Designing a minibinder for a bacterial DUF1844 domain-containing protein

The target is a DUF1844 domain-containing protein from bacteria: MTETKNPQLPPASLESLFYMLATSAMVNLGLVPNPVDQKTVRNLQAAQHSIDLLGVIREKTLGNLSPQELRLLDDILHDLRMKFVKATSPSEHNQEKGTTP

The starting minibinder is: SGEEEEEREREIEREAKALRKELMEMVKKIKRKLRKVDSAAAKKAYKIAEGIEKILDMLEEGEGDPLIALAAAKYGEYMLTLLLIEAEQLLAQ

Computed backbone of the complex, before any changes:
């Protein structure tokens, strides 16, 4: 079948950039493996950096995002910041280590 | 409202699940194409496709937020599209 003969990248969009940075943060939080080497590691500095980049984008685009773009960006930032806090918490009462008995 | 947020989450979860299903088929297609090419580049691309497959499997099993699952799936779509383009280029060599 020839349906994949001419694959094309999705159109460039701010949402694509948000998804890229969000995934980088997730990889560095250890929530998903790095697809290149298939390893799961935590690099909290790199995760924070990706989250901070999303924050910079929010600041620099203030007043210029569509409602949908802003909603997505804010939802992503909220979720990632929550997960970052959980990853930095020192005990299982914050559901970090040993969340399953 | 809380009801609107719950419906939005269900919509996002449904979209992520549908996209993951499509991407798993795309992974299979990419792997078949790359197996036909005997080169270091094809082997590297095949391993990356396997890595994305692993992420997609974890997202289906995961208890994570639906939005985060969708974001990872959307980036996986971008990555698999790049791999498919590379697979086609390698086959044309």
């Amino acid at each position: 079948m020839t349906e994949t003969k001419n694959p094309q990248l999705p159109p460039a969009s701010l949402e694509s950039l948000f998804y890229m940075l969000a995934t980088s943060a997730m990889v560095n939080l250890g929530l998903v493996p790095n697809p290149v080497d298939q390893k799961t590691v935590r690099n909290l500095q790199a995760a924070q950096h990706s989250i901070d980049l999303l924050g910079v984008i929010r600041e620099k685009t203030l007043g210029n995002l569509s409602p949908q773009e802003l909603r997505l960006l804010d939802d992503i930032l909220h979720d990632l910041r929550m997960k970052f806090v959980k990853a930095t918490s020192p005990s299982e009462h914050n559901q970090e280590k040993g969340t399953t008995p | 409202s809380g009801e609107e947020e719950e419906e939005r989450e269900r919509e996002i979860e449904r979209e992520a699940k549908a996209l993951r299903k499509e991407l798993m088929e795309m992974v299979k297609k990419i792997k078949r194409k790359l197996r036909k090419v005997d080169s270091a580049a094809a082997k590297k691309a095949y391993k990356i496709a396997e890595g994305i497959e692993k992420i997609l499997d974890m997202l289906e099993e995961g208890e994570g937020d639906p939005l985060i699952a969708l974001a990872a799936a959307k980036y996986g779509e971008y990555m698999l599209t790049l791999l498919l383009i590379e697979a086609e280029q390698l086959l044309a060599q």

All judgments of binding here, like the structures behind them, come from prediction and have not been measured.

Q: What does K47R, in the binder's second helix, do?

A: Predicted affinity holds steady, so the starting design stays. Both lysine and arginine hydrogen-bond to the target's Gln38 through their own backbone, which probably explains why exchanging these positive side chains matters little.

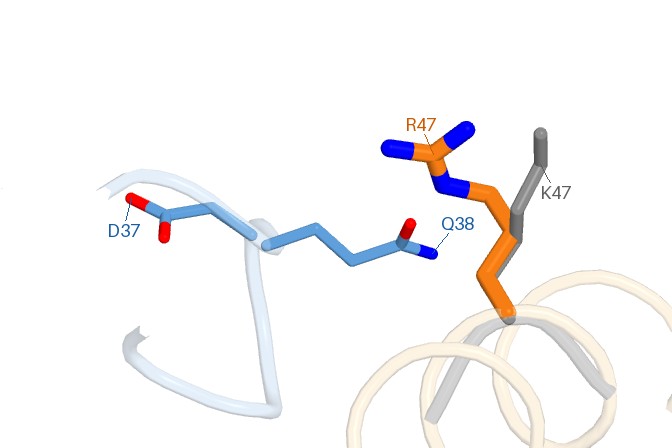
K47R beside target Asp37 and Gln38, with the old side chain gray, the new one orange and target residues blue. Dashes in these pictures mark polar contacts in a single prediction; only those that persist from model to model count as bonds in the text.

Q: How does L84V, in the third helix, fare?

A: It brings a predicted loss and is dropped. Valine meets the target's Pro7, just as leucine does. The shorter, beta-branched residue may cover the proline less well or suit the helix less, but the contacts do not settle this.

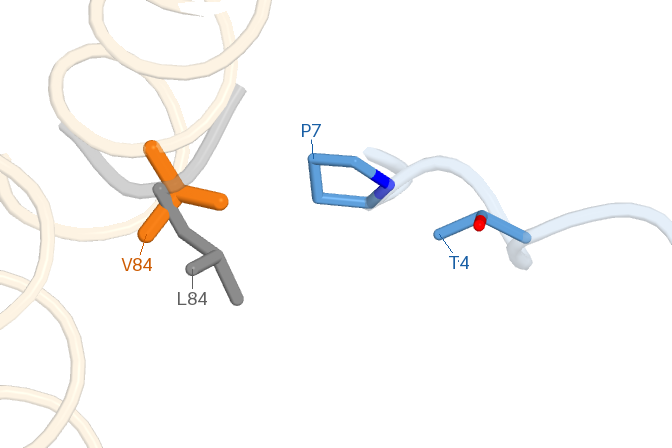
L84V with target Thr4 and Pro7.

Q: What comes of L67H, near the start of the third helix?

A: Predicted affinity falls, and leucine stays. It lies against the target's Leu72, Asp75 and Ile76, whereas histidine keeps only Asp75, to which it hydrogen-bonds. The binder's Arg8 also stops resting against target Arg71. The new bond seems a poor trade for the hydrophobic contacts.

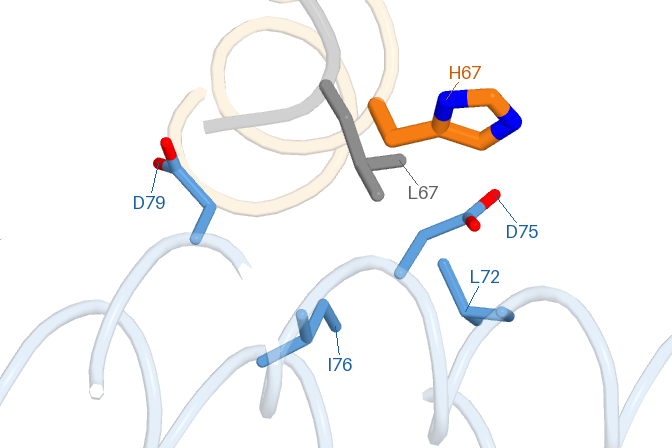
L67H with target Leu72, Asp75, Ile76 and Asp79.

Q: And A71F, one turn along that helix?

A: The result is a predicted loss, so alanine remains. Alanine touches the target's Tyr19, and phenylalanine also reaches Met26, Leu72 and Ile76. However, binder Leu67 loses target Ile76, and binder Ile68 loses target Asp79, suggesting that the ring crowds its neighbours.

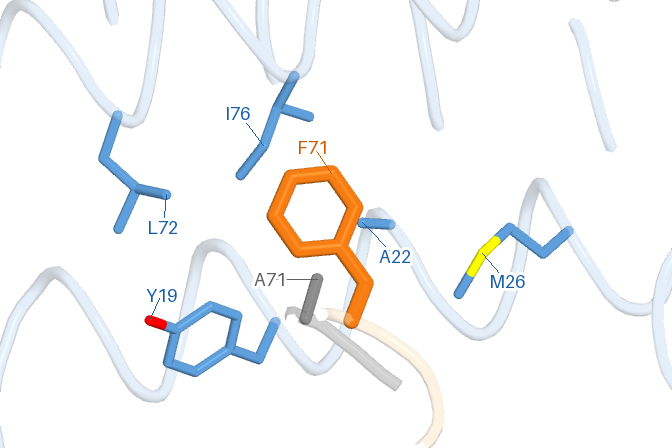
A71F among target Tyr19, Ala22, Met26, Leu72 and Ile76.

Q: What happens with D65Y, in the loop before the third helix?

A: Predicted affinity is about the same, and the edit is not kept. Aspartate forms a salt bridge with the target's Lys83 but sits close to its negative Asp79. Tyrosine simply leans on Lys83, so removing both an attraction and a repulsion may even out.

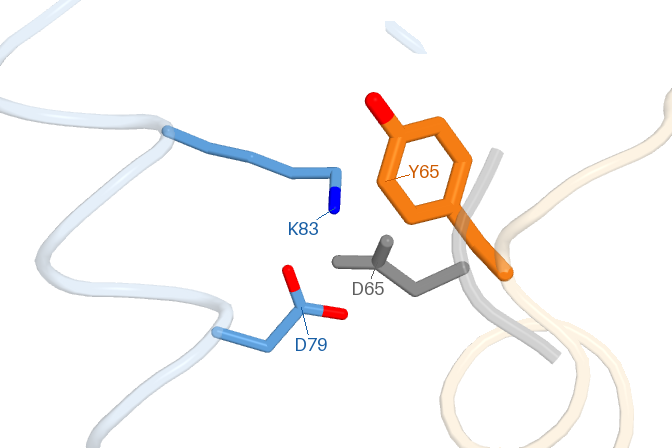
D65Y beside target Asp79 and Lys83.

Q: How about G64L, in the same loop?

A: Predicted affinity rises, making this the best design so far. Glycine has no lasting contact with the target, while leucine just grazes the target's Leu31 and Val32. Extra hydrophobic cover or a less flexible loop may help, though such faint contact leaves the cause uncertain.

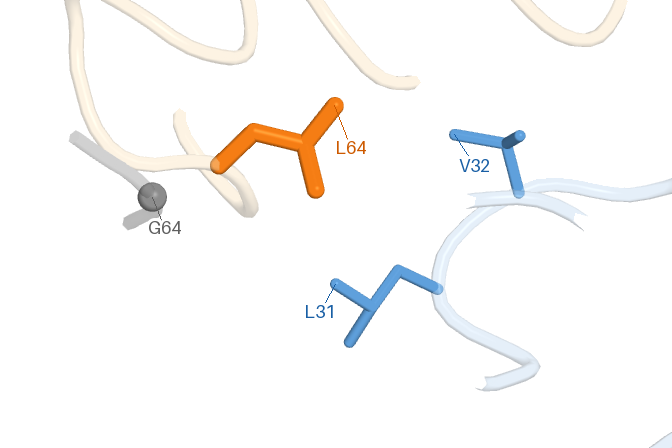
G64L with target Leu31 and Val32.

Q: With G64L carried forward, what does Y75M in the third helix do?

A: There is no clear predicted change, and tyrosine stays. Either side chain rests against the target's Met20 and Thr23, so those contacts apparently do not require an aromatic ring.

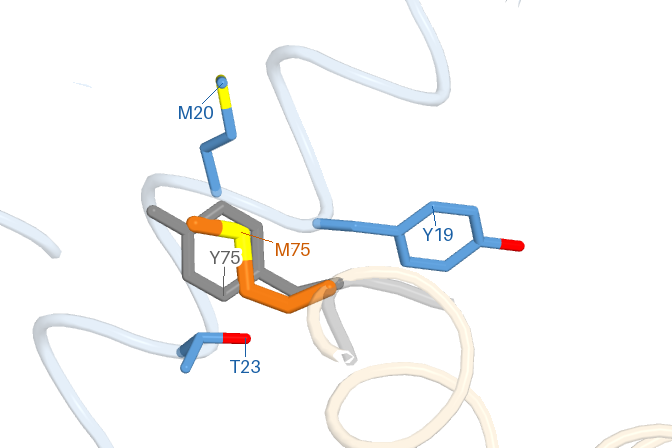
Y75M facing target Tyr19, Met20 and Thr23.

Q: What is the effect of L67K, early in the third helix?

A: Predicted affinity falls sharply, and the edit is discarded. Lysine keeps leucine's contact with the target's Asp75, without forming a salt bridge, and loses Ile76. Binder Asp65 also loses its salt bridge to target Lys83, although binder Tyr75 gains target Tyr19. As with histidine, a polar group seems ill suited to the hydrophobic surface here.

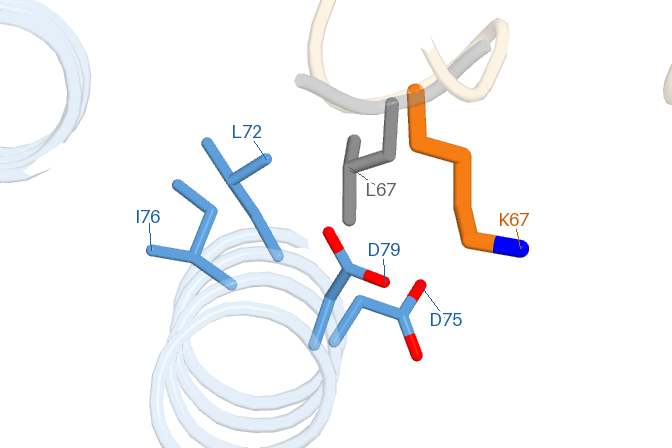
L67K with target Leu72, Asp75, Ile76 and Asp79.

Q: Where does K54Q, in the second helix, lead?

A: It leads to a predicted loss, so lysine is retained. In the best design so far, this lysine only brushes the target's Gln38, while glutamine settles against target Pro33. Losing the positive charge may matter, but the contacts give no clear reason.

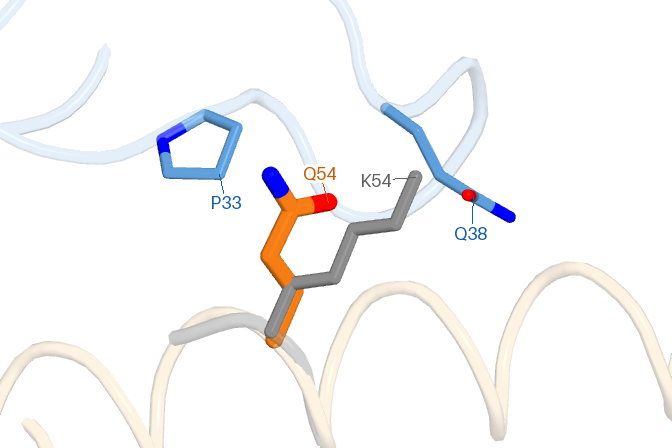
K54Q near target Pro33 and Gln38.

Q: How does A71Q, in the third helix, turn out?

A: The predicted loss is large, and alanine stays. Glutamine extends beyond the target's Tyr19 to Ala22, Met26 and Ile76. Contacts shift along the helix: binder Leu67 trades target Ile76 for Asp79, binder Thr81 loses target Leu9, and binder Tyr78 and Ile85 gain target Pro10 and Gln8, respectively. Crowding again seems likely, perhaps worsened by placing an amide among hydrophobic groups.

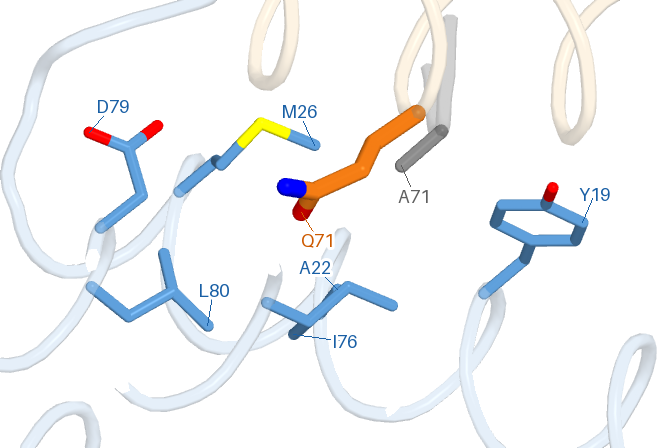
A71Q among target Tyr19, Ala22, Met26, Ile76, Asp79 and Leu80.

Q: What about R8Y, in the first helix?

A: Predicted affinity hardly moves, and arginine remains. Tyrosine preserves the contact with the target's Arg71 while removing a close pairing of positive charges. That repulsion therefore appears to cost little.

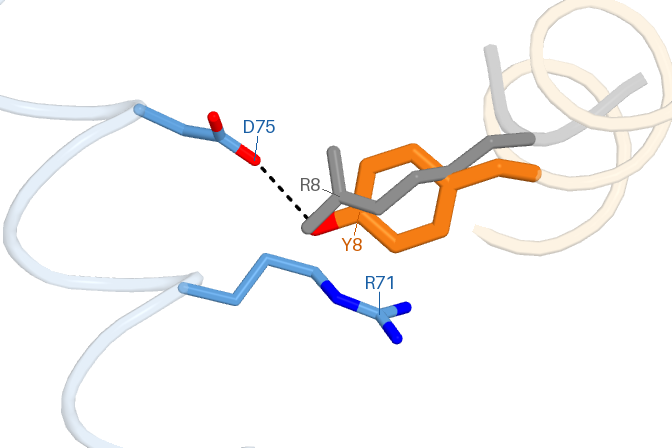
R8Y beside target Arg71 and Asp75.

Q: What does E88Q, late in the third helix, bring?

A: It brings neither a predicted gain nor a loss, and is set aside. Glutamate touches the target's Pro7, whereas glutamine has no consistent partner on the target, suggesting that this contact is dispensable.

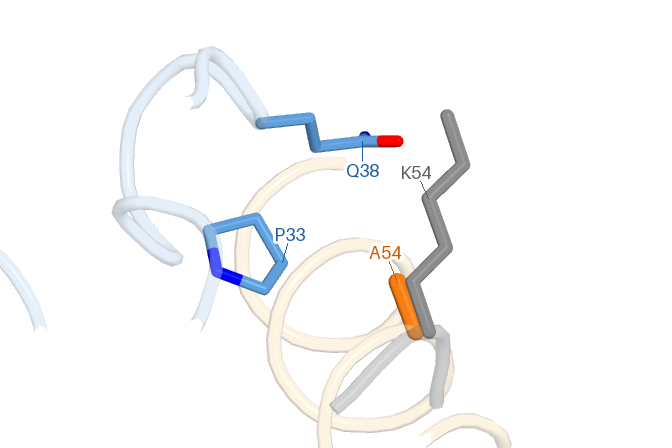
K54A near target Pro33 and Gln38.

Q: And K54A, in the second helix?

A: Predicted affinity falls, so lysine stays. Its light touch on the target's Gln38 gives way to an equally faint one between alanine and target Pro33. These contacts explain little, but alanine and glutamine both lack lysine's charge and reach.

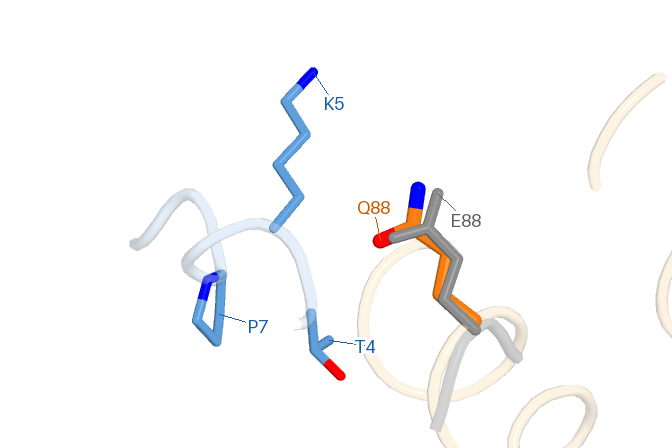
E88Q with target Thr4, Lys5 and Pro7.

Q: How does Y75H, midway along the third helix, fare?

A: It gives a predicted gain and joins G64L in the best design so far. Histidine keeps tyrosine's contacts with the target's Met20 and Thr23 and adds Tyr19. Its compact ring may fit this helical surface better than tyrosine or methionine does.

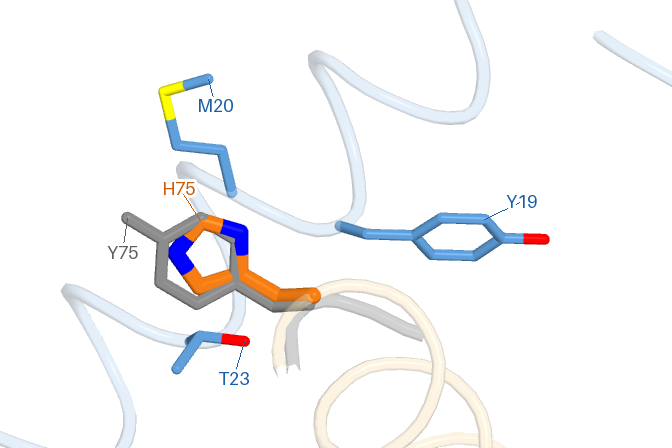
Y75H facing target Tyr19, Met20 and Thr23.

Q: On that background, what does K54H do in the second helix?

A: A predicted loss follows, and the edit is left out. Lysine now lies against the target's Pro33, as does histidine. With the edit, however, binder Glu5 loses its salt bridge to target Arg71, and binder Ala71 loses target Tyr19. Like glutamine and alanine, histidine may be a poor substitute for a long, positive side chain.

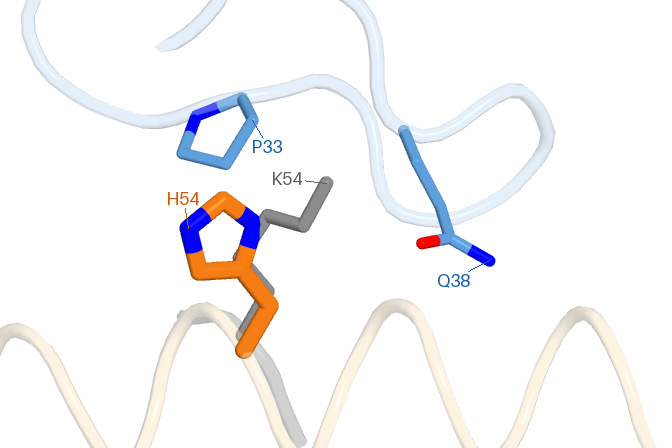
K54H near target Pro33 and Gln38.

Q: What happens with I68M, early in the third helix?

A: Predicted affinity rises sharply, and the edit is kept. Methionine retains isoleucine's contacts with the target's Met26, Asp79 and Leu80 and adds Ile76 and Lys83. Its flexible, unbranched chain may seat the binder more snugly against the target's helices. Consistent with that, binder Leu64 reaches target Met26, binder Lys54 hydrogen-bonds to the backbone of target Gln38, and the backbone of binder Ala71 bonds to target Thr23. Binder His75 does give up target Tyr19.

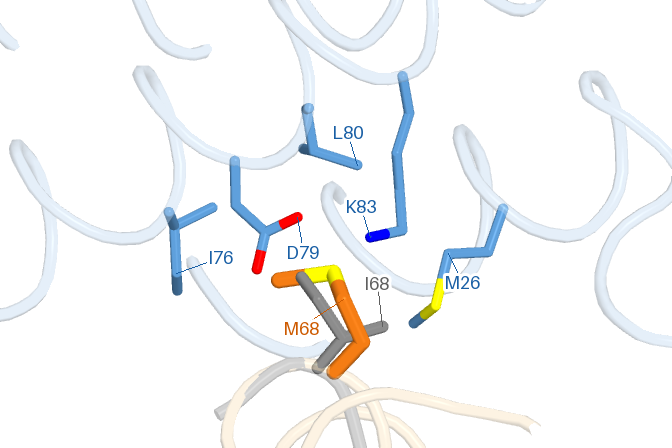
I68M among target Met26, Ile76, Asp79, Leu80 and Lys83.

Q: What comes of T81S, farther along that helix?

A: Predicted affinity stays level, so threonine remains. It touches the target's Pro7, Gln8 and Leu9. Serine keeps Leu9 and hydrogen-bonds to the backbone of Gln8, while binder Ile85 gains target Leu9. These changes may offset the lost packing.

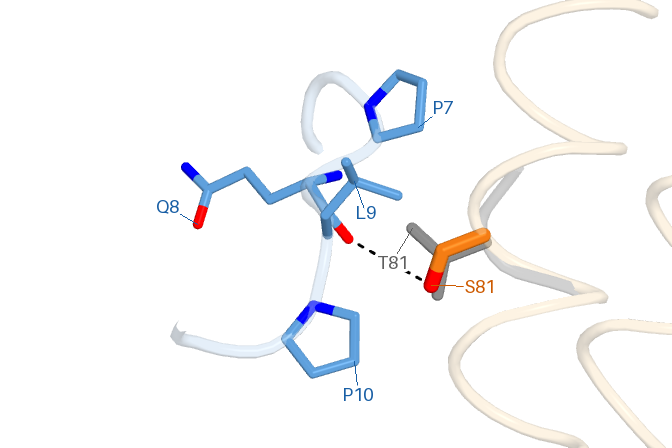
T81S along target Pro7, Gln8, Leu9 and Pro10.

The best design overall combines G64L, Y75H and I68M for a large predicted gain over the start, with a confidently modelled interface: SGEEEEEREREIEREAKALRKELMEMVKKIKRKLRKVDSAAAKKAYKIAEGIEKILDMLEEGELDPLMALAAAKHGEYMLTLLLIEAEQLLAQ

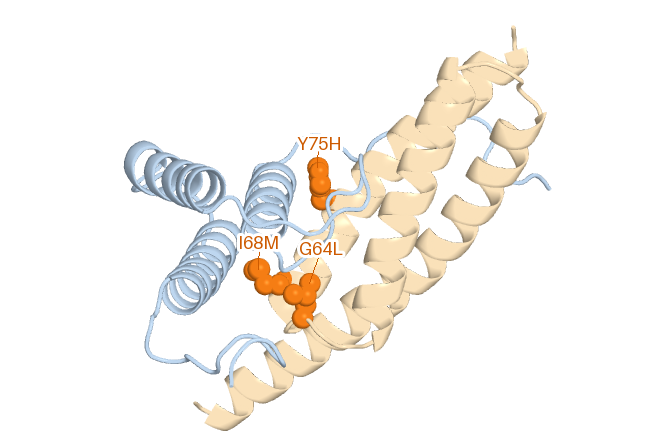
The whole final complex, with the target pale blue, the binder pale orange and the side chains changed by G64L, I68M and Y75H as orange spheres.

Q: What does this target want from a binder?

A: The predictions favor a closely fitted hydrophobic centre on the binder's third helix. That means flexible Met68 reaching target Met26, Ile76 and Leu80, nonpolar Leu67 against target Ile76, and small Ala71 beside target Tyr19. Around it, they favor the binder's Leu64 near target Met26, compact His75 against target Met20 and Thr23, long, positive Lys54 by target Pro33 and Gln38, and Leu84 over target Pro7.

The substitutions tried at binder positions 8, 47, 65, 81 and 88 make little predicted difference. The predictions argue against polar or charged residues at 67, bulk at 71, valine at 84 and replacing lysine at 54. Added contacts seem to help only when the side chain fits without displacing its neighbours from the hydrophobic centre.